The target was a DUF559 domain-containing protein from Devosiaceae.

Target sequence: MNKVALAQQLRLEQTPPERRFWAMLYTFRQSGWHFRRQAPIGPYIVDFVCKRARVVFEIDGESHFSEAGMAADRIRTQYLESRGYRVIRFTNHEVMTSGDGVYVLVSGILDEAGGTPT

Starting minibinder: MTTEEYLEKAKRLKRKFEEVYKKMGDPGKYLNVVFAGLIVRLIEQGALSKRVQRRIVRRLQRQLKEFEEKKRRSQ

All structures and effects on binding described here were computed, not measured.

Round 1 tried L38V, which came out far behind the start in the prediction. On binder helix 2, L38 had rested against target F90, E94 and L105; with valine, the binder could not be placed reliably. The shorter, branched side chain may have lacked the reach for this patch.

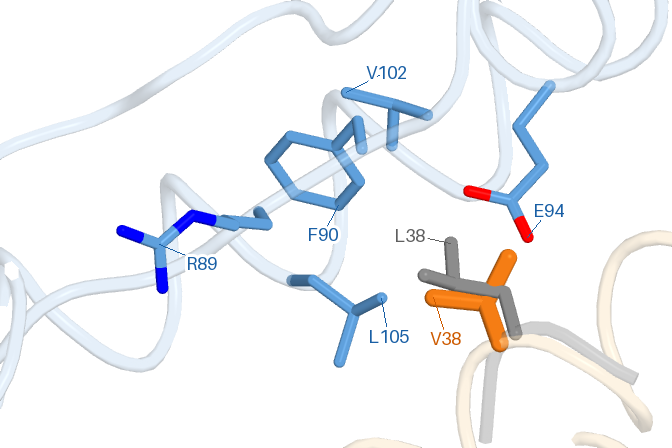
L38V beside target F90, E94 and L105, with the old side chain gray, the new one orange and target residues blue. Here and below, any dashes link polar atoms that lie close in one sampled model; a bond that most other predictions lack is treated as absent in the text.

Round 2, Y30N/L48R/S49H, was expected to reduce affinity sharply. Binder Y30 had hydrogen-bonded to target H93 and touched T97, while in the binder's loop L48 had met target L105 and S49 had hydrogen-bonded to target E112. No dependable complex emerged, and no single edit could be blamed.

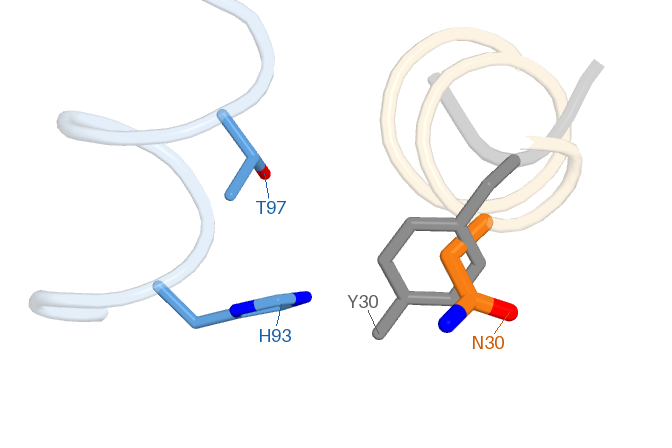
Y30N near target H93 and T97.

In round 3, F35H/L38H/R41D fell far behind in the prediction. Binder F35 had lain on target G101, and binder R41 had bonded to the target's R89 backbone and E94 carboxylate. The variant's placement was uncertain, but it made two hydrophobic positions more polar and put an acid where a salt bridge had been, both plausible costs.

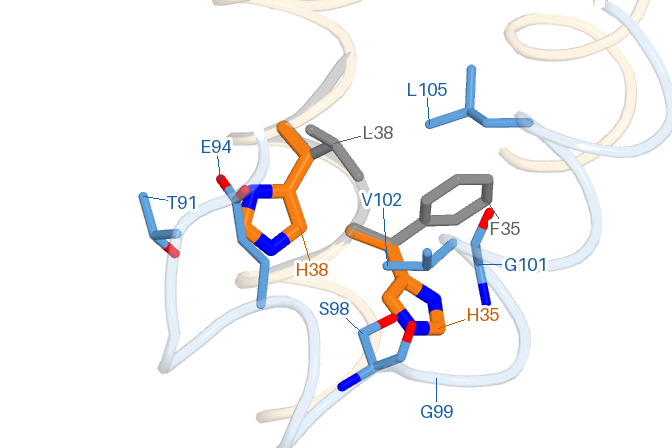
L38H and F35H laid onto the earlier design's pose, near target E94, G101 and L105.

S49N, in round 4, was expected to reduce affinity. Asparagine kept the loop's hydrogen bond to target E112 and also leaned against that residue, so the contacts did not explain the setback. The start remained the running best.

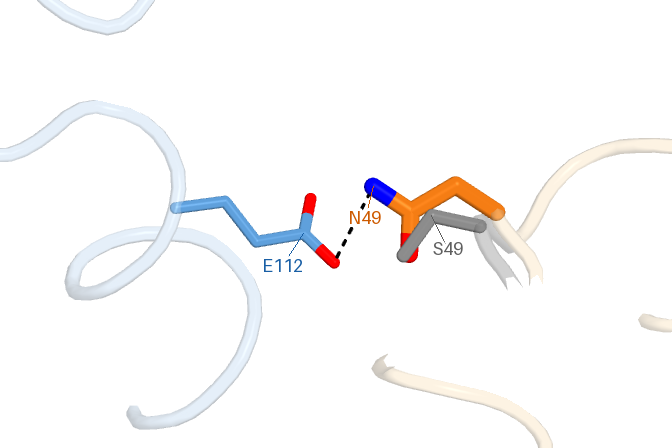
S49N next to target E112.

Round 5 brought R59Y, which came out far ahead in the prediction and became the running best. On binder helix 3, arginine had touched only target V104, whereas tyrosine covered G101 too. Glycine leaves an open spot on a helix, which a flat ring probably filled well. Elsewhere, binder V52 and I56 gained target I109 and V104, respectively, while binder V34 and L42 lost target S98 and L105.

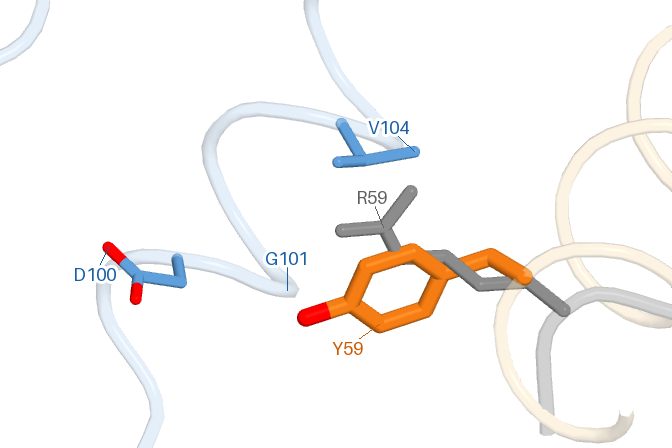
R59Y with target D100, G101 and V104.

For round 6, V34M/F35L/L38I, a large drop in affinity was expected. In the running best, binder V34 had sat against target H93, E94 and T97, F35 against target S98 and G101, and L38 against target F90 and E94. The variant gave no trustworthy arrangement. All three replacements were hydrophobic, suggesting that this face of helix 2 also depended on shape.

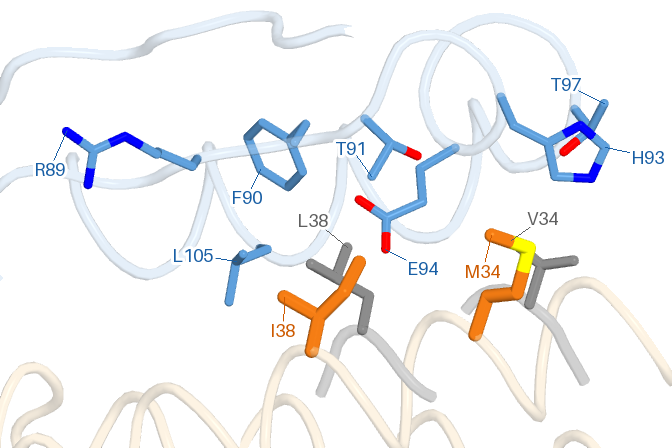
L38I and V34M among target F90, H93, E94 and T97.

Round 7, L31A, was expected to enhance affinity and was carried forward. Alanine preserved this helix 2 position's contact with target T97 and its backbone hydrogen bond to target S98. Binder F35 gained its own backbone hydrogen bond to S98 and a contact with target L105. Removing bulk may have let the helix settle more snugly.

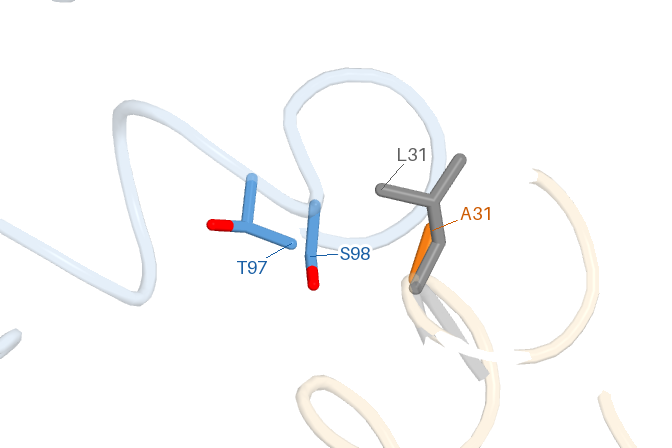
L31A alongside target T97 and S98.

In round 8, F35I/A47K/K50P came out behind the running best in the prediction. Isoleucine kept target G101 and reached V102, but lost L105 and the bond to S98. Loop residue A47 had only grazed the target's strand; lysine hydrogen-bonded with target R86 and V87, touched I88 and formed a salt bridge with E81. Binder position 50 made no lasting contact either way. The added bonds evidently did not offset the combined costs.

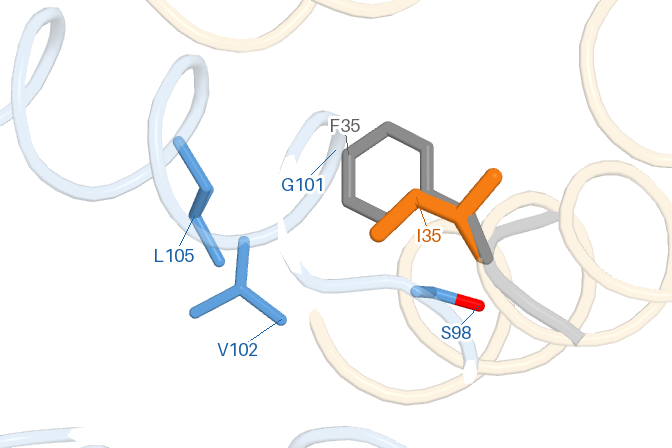
F35I facing target S98, G101, V102 and L105.

Round 9, Q53M, left predicted affinity about unchanged and was not kept. Neither side chain at this helix 3 position engaged the target consistently. Binder L48 lost its contact with target L105 at no evident cost.

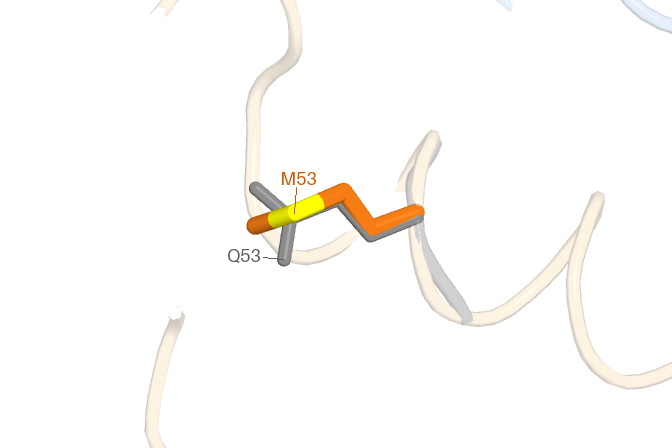
Q53M, with no target residue close enough to draw.

Round 10 combined A47K/V52K/Y59Q and was expected to reduce affinity greatly. Binder K47 again paired with target E81. On helix 3, K52 met target G108 and E112 in place of hydrophobic I109, and Q59 left target G101 and only brushed V104. Binder F35 also lost its bond to target S98. Removing the tyrosine was a plausible cause, given round 5, though its share could not be separated.

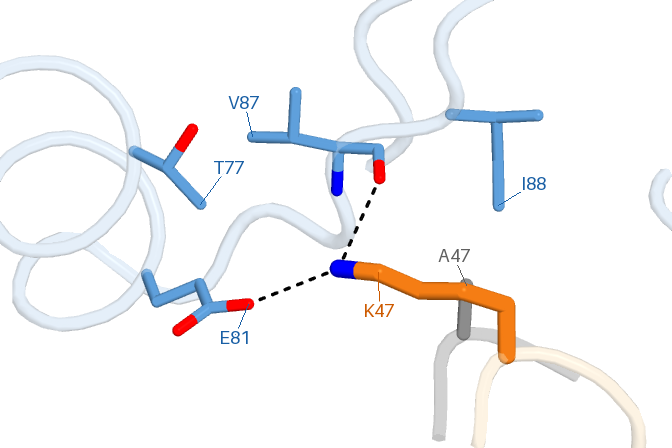
A47K near target E81, V87 and I88.

R55K, in round 11, came out roughly level in the prediction, so arginine stayed. From helix 3, lysine retained the salt bridge with target D111, the hydrogen bond to S107 and the contact with G108. Either long, positive side chain appeared adequate.

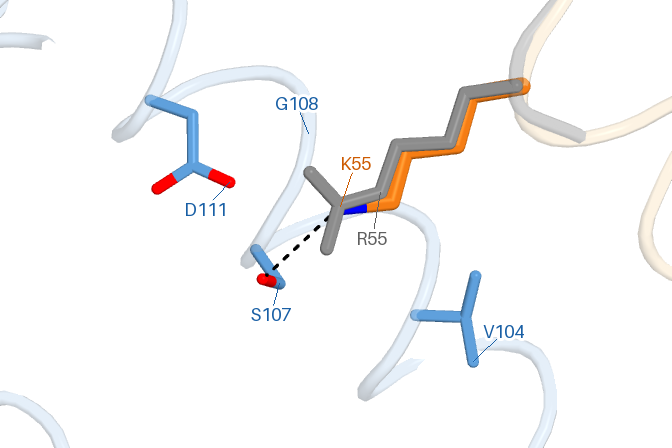
R55K beside target S107, G108 and D111.

Round 12, F35N, was expected to reduce affinity. Asparagine hydrogen-bonded to target S98 but gave up the ring's contacts with target G101 and L105, and binder A31 lost its hold on target T97 and S98. Polar bonds seemed a poor substitute for covering this nonpolar surface.

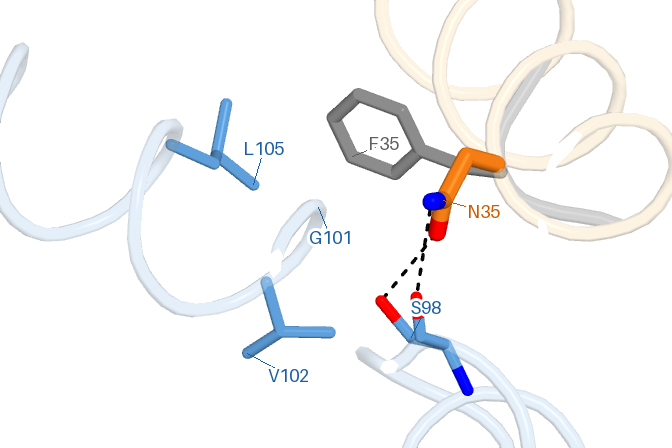
F35N with target S98, G101 and L105.

In round 13, L38Y landed far behind in the prediction. Tyrosine kept target F90 and E94 and added R89, including a hydrogen bond to its backbone. However, binder Y30 lost target H93 and T97 altogether. The larger ring may have shifted helix 2, so that a local gain cost contacts two turns away.

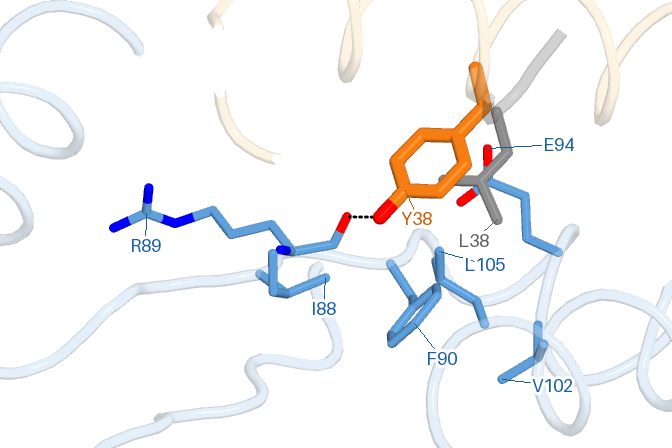
L38Y against target R89, F90 and E94.

Round 14, K29V/Q53M/I56V, was expected to enhance affinity, and all three edits entered the running best. Binder positions 29, on helix 2, and 53 had no persistent target contact before or after. On helix 3, V56 kept target L105 but lost V104, and binder L48 let go of L105. These contacts did not account for the gain. Q53M alone had been neutral, which pointed to the other edits or the combination.

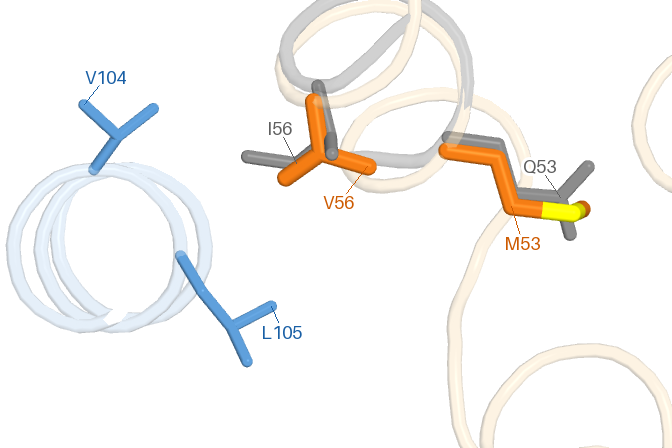
I56V and Q53M, with target V104 and L105.

The prediction put round 15, F35S/R41N/Y59N, behind the new running best. Binder S35 hydrogen-bonded to the backbone of target S98 but no longer covered G101 or L105. Binder N41 lost the bonds to target R89 and E94, and N59 held only target V104. Each shorter side chain gave something up, so the cost may have been shared.

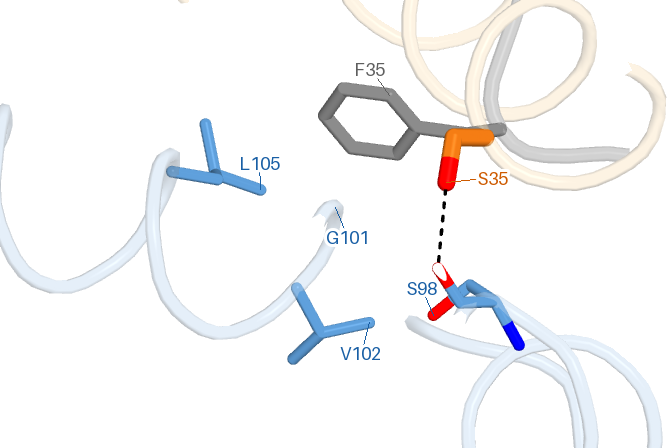
F35S near target S98, G101 and L105.

Round 16, R41K, made no clear difference to expected affinity and was not adopted. Lysine kept the salt bridge with target E94 but lost the hydrogen bond to the target's R89 backbone, suggesting that the charge mattered more than that bond.

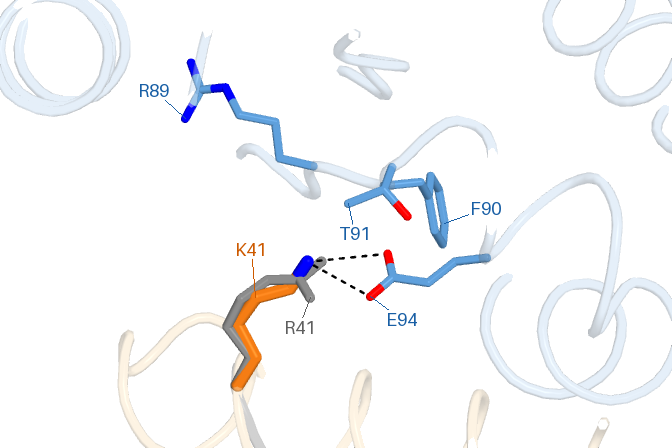
R41K next to target R89 and E94.

In round 17, L38E came out behind in the prediction. Glutamate lost leucine's contact with target F90 and sat close to target E94, where the two negative charges probably repelled each other. Binder F35 also lost its backbone hydrogen bond to target S98.

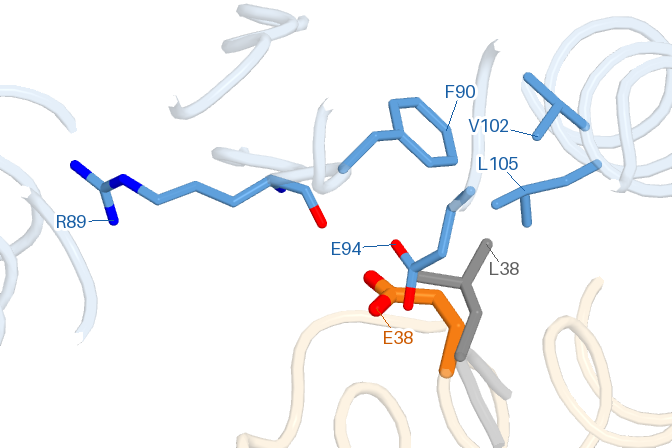
L38E beside target F90 and E94.

The overall best was the round 14 design, carrying K29V/L31A/Q53M/I56V/R59Y. It came out far ahead of the start in the prediction, with a confidently modelled interface.

Its sequence: MTTEEYLEKAKRLKRKFEEVYKKMGDPGVYANVVFAGLIVRLIEQGALSKRVMRRVVRYLQRQLKEFEEKKRRSQ

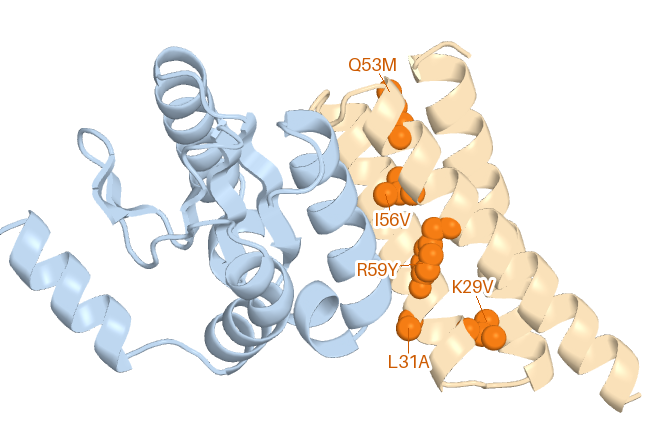
The whole final complex, with the target pale blue, the binder pale orange and side chains that differ from the start as orange spheres.

Against this target, the predictions favored aromatic rings at binder positions 35 and 59: phenylalanine over target G101 and L105, and tyrosine over G101 and V104. At binder position 38, facing target F90 and E94, they preferred leucine to smaller, larger or acidic replacements, and at 31 they preferred alanine to leucine. Binder Y30 and V34 covered target H93 and T97, and V52 and V56 met target I109 and L105, though none of these four positions was varied alone.

Around that core, the predictions accepted arginine or lysine at binder positions 41 and 55, opposite target E94 and D111, and favored serine over asparagine at 49, opposite target E112. They argued against trading the rings for short polar side chains, placing an acid near target E94, or assuming that an extra hydrogen bond would repay lost packing.